# Shaping a minibinder against a DUF6876 protein

The target, a bacterial DUF6876 domain-containing protein: MLNPQELQANLAYFTGTTTWYRYRLGVAVLGYYTDGVQYLAENAECYWLLGDIFIAQQLESIRQEPFQVWELKVADSAGTLTANDGNTTTIFNKEISVTDFPLQSMTLYVEWSNMEGRDMPVLLLPSEH

The starting minibinder, 63 residues long: QKVDERAFKIYLFKRYMKLQKNYDDTNFNLKKEDYEFDENFDASEYYTPGQIDALRTLFLYLQ

The two are predicted to dock like this:
Amino acid sequence: MLNPQELQANLAYFTGTTTWYRYRLGVAVLGYYTDGVQYLAENAECYWLLGDIFIAQQLESIRQEPFQVWELKVADSAGTLTANDGNTTTIFNKEISVTDFPLQSMTLYVEWSNMEGRDMPVLLLPSEH
Amino acid sequence: QKVDERAFKIYLFKRYMKLQKNYDDTNFNLKKEDYEFDENFDASEYYTPGQIDALRTLFLYLQ
């Protein structure tokens, strides 16, 4: 795993994507993620975070929001994962008792878009938007 | 709790069966008559531990 400073610096270079990766739950494709998110998932070992976000899209109160801001905050090895509708309305909150996520905070966007003929969630870095 | 864990197992089974039969159904409102619970169902054969944890969070939110 890269040190946190290298990881953070490298994320800034993702300003768009050439590949949309599928996130799967069993045989089902739940959504897609970008080059920047793929890099994050691999180098921060945080595919669990992708899982939390994509599986939460199964809730109508969440999936009905076409744009979502997801934030992971880490303090004292504990995490808080929240989402809002791009405004002040919180639509999701999960407390994570223990995490080794290497950064103190991470913001990700979800944007519902037509992918492979269906309206599907796409997870991206803010720099890729 | 023991009751919560069995309800969660049934939830996981029904979710798995719905995904197998009809992927484009985005609603978790499973009908009882659609699926008979399989006592031998083991979610860890199909989902990662992280995915099961995420599904537990979802299940608890719906309570």
């Amino acid at each position: 795993m890269l040190n946190p400073q290298e990881l953070q610096a490298n994320l800034a270079y993702f300003t768009g994507t050439t590949t949309w990766y599928r996130y799967r739950l069993g045989v089902a494709v739940l959504g897609y993620y970008t080059d920047g998110v793929q890099y994050l998932a691999e180098n921060a070992e945080c595919y669990w975070l992708l899982g939390d976000i994509f599986i939460a899209q199964q809730l109508e109160s969440i999936r009905q929001e076409p744009f979502q801001v997801w934030e992971l905050k880490v303090a004292d090895s504990a995490g808080t994962l929240t989402a809002n509708d791009g405004n002040t309305t919180t639509i999701f909150n999960k407390e994570i008792s223990v995490t080794d996520f290497p950064l103190q905070s991470m913001t990700l966007y979800v944007e519902w878009s037509n992918m492979e003929g269906r309206d599907m969630p796409v997870l991206l870095l803010p720099s890729e938007h | 709790q023991k009751v919560d864990e069995r309800a969660f197992k049934i939830y996981l089974f029904k979710r798995y069966m719905k995904l197998q039969k009809n992927y484009d159904d985005t609603n978790f409102n499973l009908k009882k008559e659609d699926y008979e619970f399989d006592e031998n169902f083991d979610a860890s054969e199909y989902y990662t531990p992280g995915q099961i944890d995420a599904l537990r969070t979802l299940f608890l939110y719906l309570q």

The site centered on a helical stretch of the target bearing D52, I55 and Q58, followed by L59. It also took in the strands and loop from target Y23 to L30, and a strand bearing F92, N93 and K94. The binder's helix 2 lay across all these parts, with support from helix 1 and the intervening loop.

No binding was measured; all structures and outcomes here were computed predictions. Each trial altered the baseline, meaning the best design up to that point, and was compared with it.

## Helix 1 and the target's loop

Trial 1 made the change Q20E in helix 1, where the glutamine only grazed target V27. The binder bearing Q20E was predicted to engage the target more tightly than the starting design, and it became the baseline. The glutamate rested against V27. It formed no salt bridge, so closer packing was a plausible reason, while the role of the charge remained unclear.

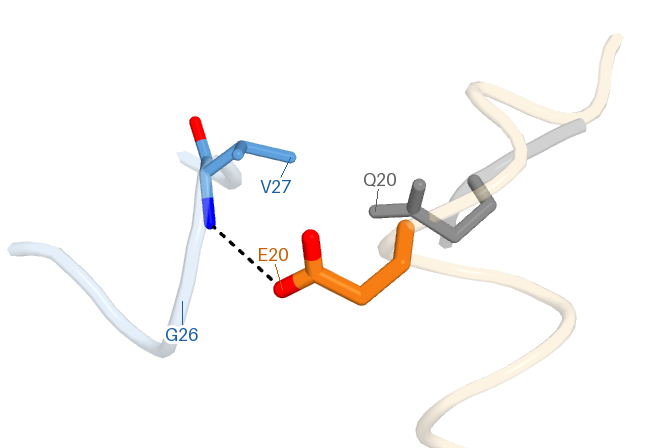
Q20E beside target G26 and V27, with the old side chain in gray, the new one in orange and target residues in blue. Each close-up shows one of several predicted models, with close polar atoms joined by dashes; some don't hold up in repeat predictions, and the text doesn't count them.

## The two helices and the center of the site

Trial 2 introduced Q51A in helix 2. The glutamine had hydrogen-bonded to target Y23 and the backbone of target R24 while lying against L25 and I55. Q51A seemed to diminish predicted affinity greatly, and the variant could not be placed reliably on the target. Alanine's methyl group could neither make those bonds nor fill the same space, which probably explained the loss.

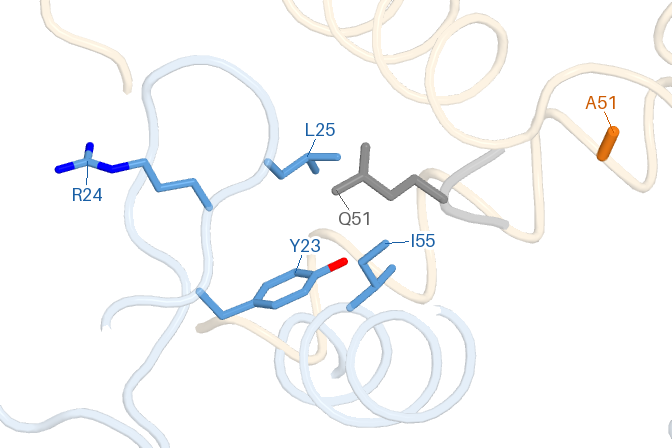
Q51A laid onto the baseline's pose, with target Y23, R24, L25 and I55.

Trial 3 combined A54S+L58V in helix 2. The alanine had touched target D52 and I55, and the leucine target I55, Q58 and L59. It would seem that the pair left modelled affinity higher, and both changes were carried forward. The serine stayed against I55 and hydrogen-bonded to the side chain and backbone of D52, while the valine kept I55 and L59. Binder R15 gained a hydrogen bond to target Q58, and binder E20 and Y47 reached target G26. The new bonds or the shorter side chain at 58 could have improved the seating.

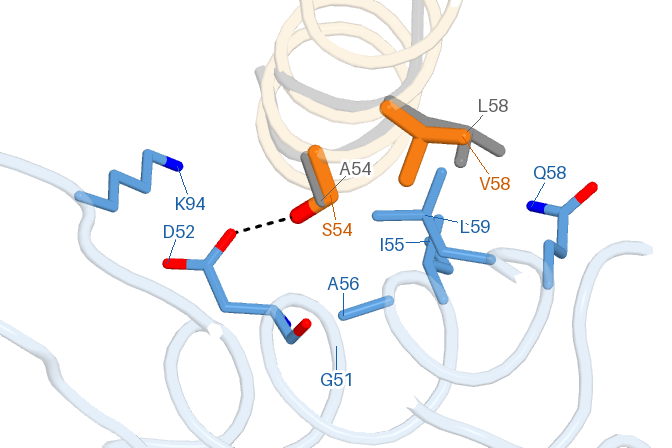
A54S+L58V among target D52, I55, Q58 and L59.

Trial 4 tested L19M+T57I. Binder L19 in helix 1 had leaned on target A28 and L30, and T57 in helix 2 on target F92 and K94. The binder bearing both was predicted to engage the target far less tightly than the baseline. No dependable bound arrangement emerged. Methionine's flexibility or the loss of threonine's hydroxyl beside a lysine may have hurt, but the two could not be separated.

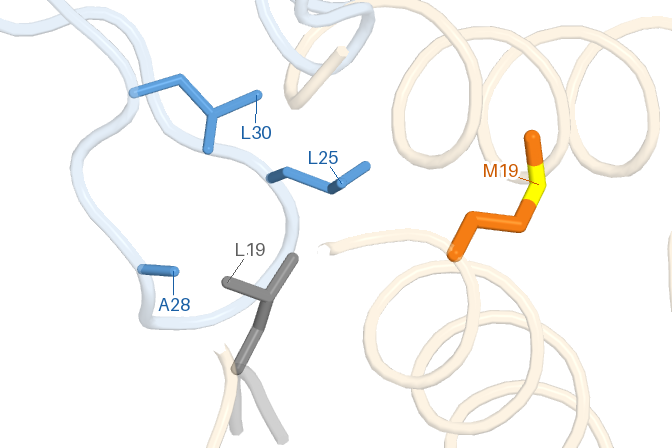
L19M laid onto the baseline's pose, near target L25, A28 and L30.

Trial 5 made S54Q+L62I in helix 2, where the serine had bonded to target D52 and the leucine had touched target L59. The pair seemed to diminish computed affinity sharply. The isoleucine kept L59, while the glutamine lay against target G51, D52 and I55 and bonded to the backbone of W48. Binder Q51, however, lost its hydrogen bonds to target Y23 and R24. The longer side chain at 54 may have gained its contacts at the expense of more valuable ones.

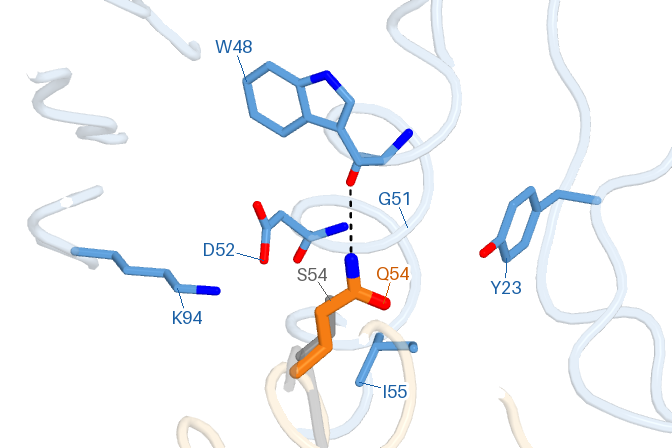
S54Q with target W48, G51, D52 and I55.

Trial 6 paired L19V+S54K, replacing the leucine beside target A28 and L30 and the serine beside target D52 and I55. It would seem that these changes left predicted affinity much lower, and the binder's placement was uncertain. Lysine could in principle have paired with D52, but perhaps it lacked room, or valine was too short to do the leucine's work.

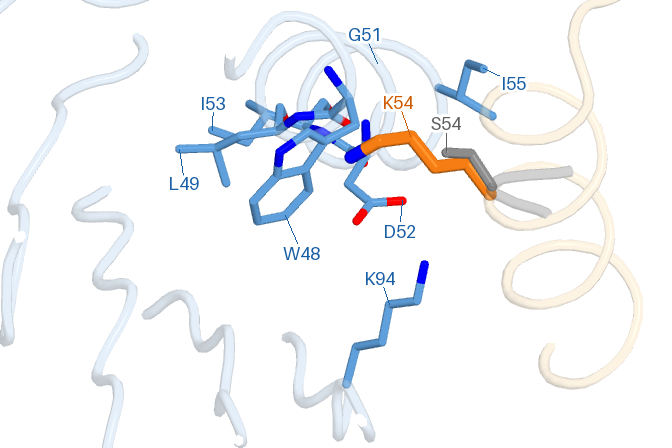
S54K laid onto the baseline's pose, near target G51, D52, I55 and K94.

Trial 7 put Q51W at the position that bonded to target Y23 and R24. The binder bearing tryptophan was expected to engage the target far less tightly than the baseline, and it had no trustworthy pose. Since both a small and a bulky replacement had fared badly, glutamine's particular reach and polar tip probably mattered.

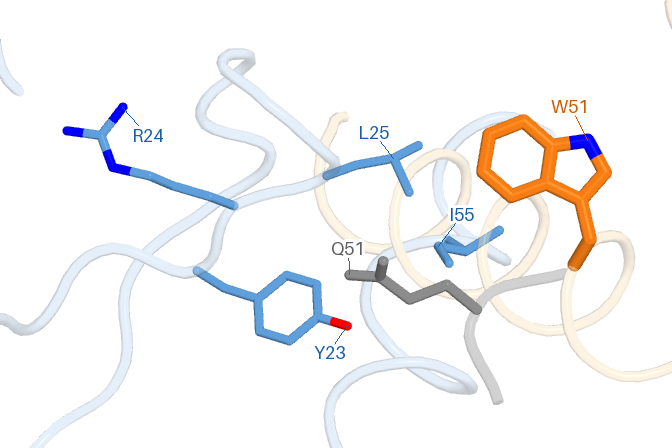
Q51W laid onto the baseline's pose, beside target Y23, R24, L25 and I55.

Trial 8 introduced E20H+S54L. In the baseline, the glutamate touched target G26 and V27 and bonded to the V27 backbone, while the serine bonded to target D52. The pair seemed to diminish modelled affinity greatly, leaving the new contacts too uncertain to read. Crowding at 54 again fitted the result, although every larger residue tried there had come with a second change.

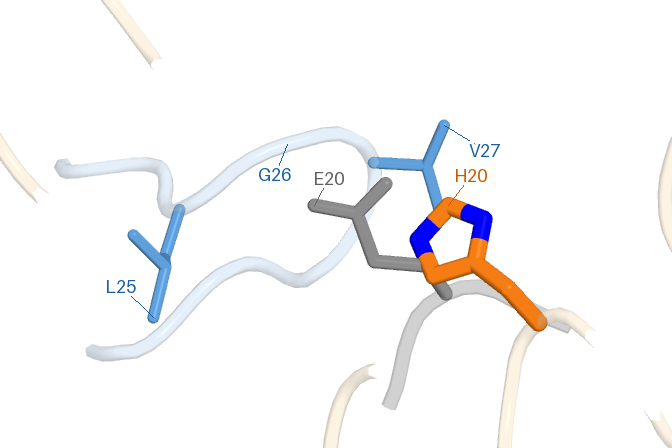
E20H near target L25, G26 and V27.

## The binder's loop and its flanking helices

Trial 9 made Y23P+S54A. The binder's own Y23, in the loop, had no lasting contact with the target, and S54 had hydrogen-bonded to target D52. It would seem that the pair left predicted affinity higher, and it entered the baseline. The proline met target A28, the restored alanine sat against target D52 and I55, and the backbone of binder T26 bonded to target R63. Proline may have stiffened the loop in a useful shape. The serine's bonds, and the contacts with target G26 that also lapsed, appeared dispensable in this combination.

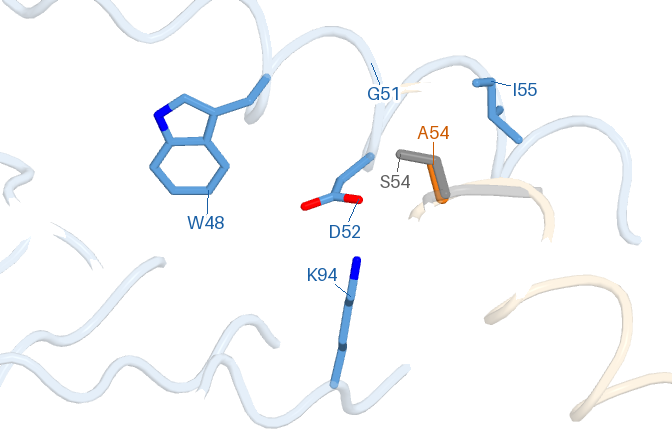
S54A beside target G51, D52 and I55.

Trial 10 combined R15L+F28M, in helix 1 and the loop respectively, where both old side chains had rested on target Q58. The binder bearing them was predicted to engage the target more tightly than the baseline, and both were kept. The methionine held on to Q58, whereas the leucine merely brushed target L25. Binder T26 gave up its backbone bond to target R63 and hydrogen-bonded to Q58, so the pair may have opened access to that glutamine.

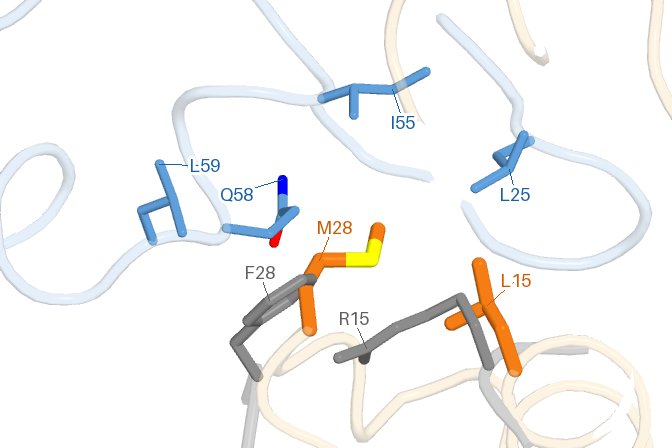
R15L+F28M with target L25, I55, Q58 and L59.

## Around target L25 and I55

Trial 11 tested L55Q in helix 2, where the binder's leucine had nestled against target L25 and I55. L55Q seemed to diminish computed affinity severely. The glutamine scarcely reached I55, the binder shifted, and the hydrogen bonds from binder T26 to target Q58 and from binder T57 to target K94 disappeared. A polar amide was probably a poor match for these hydrophobic neighbors.

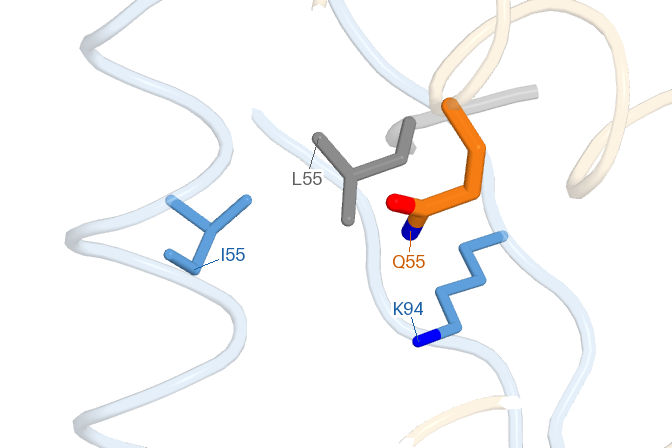
L55Q near target I55 and K94, with the old binder laid onto the new pose.

Trial 12 made L19G in helix 1, where the leucine now contacted target L25 and A28. It would seem that glycine left predicted affinity far lower. It made no stable contact, and binder E20, P23 and D24 lost hold of target V27, A28 and R118 respectively. Removing the hydrophobic side chain, and perhaps loosening the helix, apparently unsettled the adjoining loop as well.

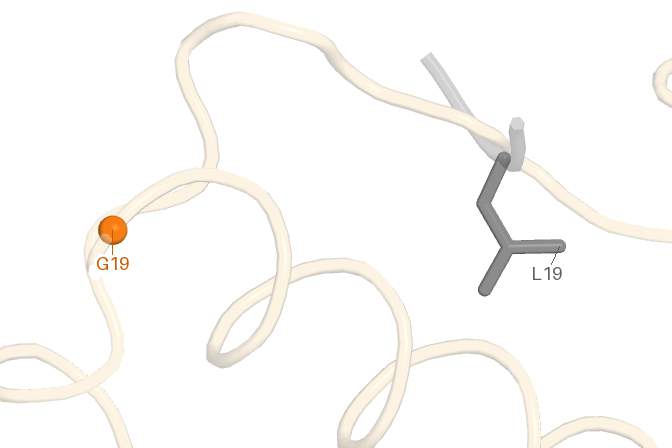
L19G, with the old binder laid onto the new pose.

Trial 13 paired D24G+V58L. The loop aspartate had formed a salt bridge with target R118, and the helix 2 valine had touched target I55 and L59. The binder bearing both was modelled as engaging the target far less tightly than the baseline. The salt bridge vanished, the leucine retained only I55, and the binder moved, parting its Q51 from target I55 and its P23 from target A28. Lost charge, a floppier loop or extra bulk at 58 could each have contributed.

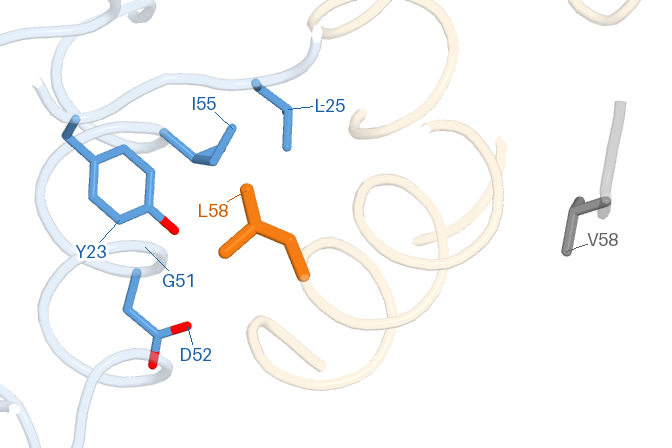
V58L near target L25, D52 and I55, with the old binder laid onto the new pose.

## Loop contacts and their neighbors

Trial 14 introduced N27L in the binder's loop, where the asparagine had only skimmed target Q58 and E60. N27L seemed to diminish predicted affinity. The leucine settled against target L30 and Q58, and binder Y11 and V58 also gained contact with Q58. However, binder P23 left target V27 and A28, and binder T26 left target L30, suggesting that the leucine displaced a better loop arrangement.

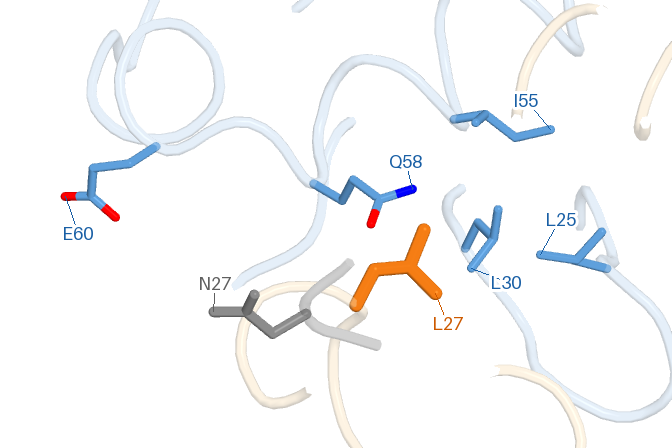
N27L among target L30, Q58 and E60.

Trial 15 combined E20F+Y47T. The helix 1 glutamate had lain against target V27, and the loop tyrosine against target L25. It would seem that the pair left computed affinity much lower. Neither new residue kept a steady contact, the binder shifted, and its P23 and D24 lost their partners. Threonine was perhaps too short to reach L25, though the phenylalanine could equally have been responsible.

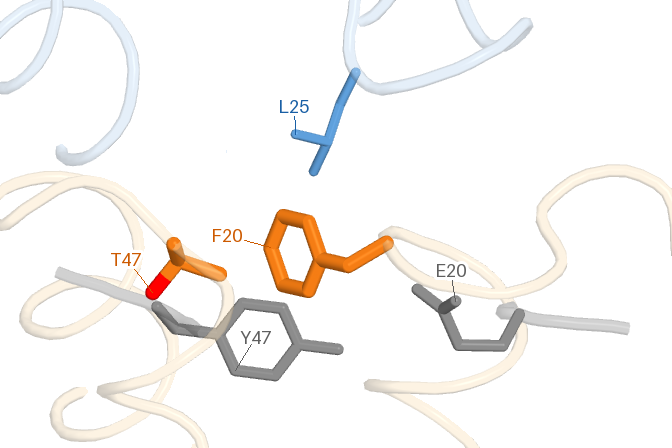
E20F+Y47T with target L25, the old binder laid onto the new pose.

Trial 16 made L19R+Q51L, replacing the leucine on target L25 and A28 and the glutamine bonded to target Y23 and R24. The binder bearing these changes was predicted to engage the target far less tightly than the baseline. The arginine made only glancing contacts, and the new leucine touched target L25 and I55 without the glutamine's hydrogen bonds. Binder L55 also lost target L25. The missing bonds and a charge on a hydrophobic patch were both plausible costs.

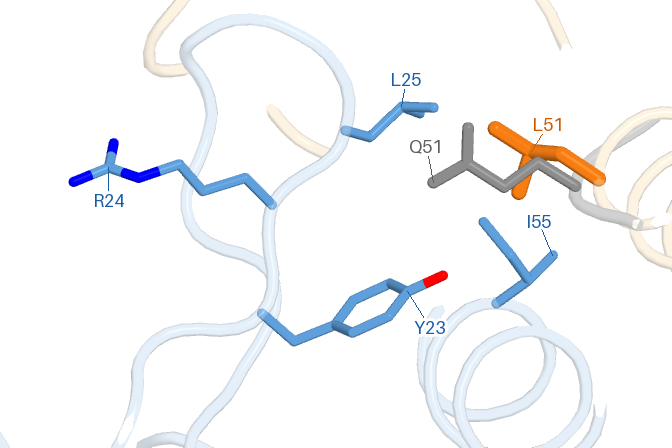
Q51L beside target Y23, R24, L25 and I55.

Trial 17 tested N27Y at the loop asparagine that lightly touched target Q58 and E60. N27Y seemed to diminish modelled affinity. The tyrosine leaned on target R63, but binder T57 lost its hydrogen bond to target K94. As with leucine, a larger residue here apparently added a local contact while disturbing the fit elsewhere.

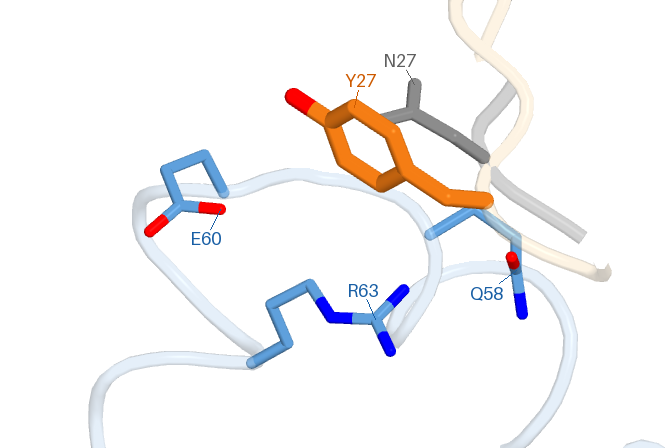
N27Y with target Q58, E60 and R63.

## The interface as a whole

The best design came from trial 10 and ranked far above the start in predicted binding. It carried R15L+Q20E+Y23P+F28M+L58V, with position 54 back at alanine.

Its sequence: QKVDERAFKIYLFKLYMKLEKNPDDTNMNLKKEDYEFDENFDASEYYTPGQIDALRTVFLYLQ

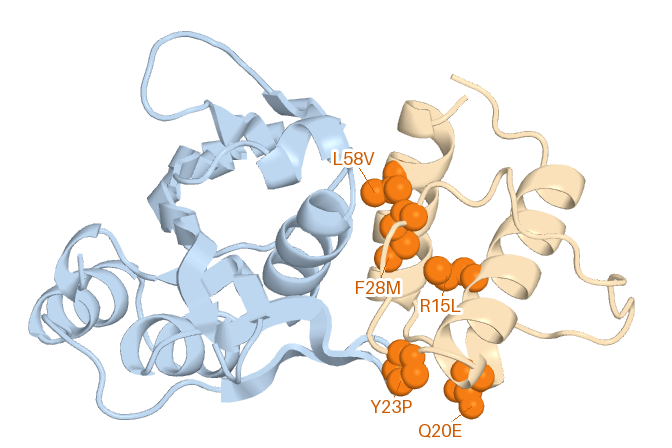
The final complex, with the target in pale blue, the binder in pale orange and side chains that differ from the start as orange spheres.

The predictions favored an interface anchored by binder Q51, L55 and L19, each supported by a single-change trial. Position 51 called for glutamine's hydrogen bonds to target Y23 and R24, while 55 and 19 called for hydrophobic side chains against target L25, I55 and A28. The better designs also had a small residue at 54, alanine or serine, and valine at 58, although that evidence came from paired changes. Binder T57, Y61 and L62 covered target L59 and the F92 to K94 strand, and binder Y47 met target L25, but none was tested alone.

Around this core, the predictions favored glutamate at binder position 20 and a loop with P23, D24 and M28 facing target A28, R118 and Q58 respectively, though these loop residues were only varied in pairs. They argued against bulky residues at 27 and probably 54, a polar residue at 55, glycine at 19, and giving up the amide at 51, and against adding contacts that dislodged existing ones.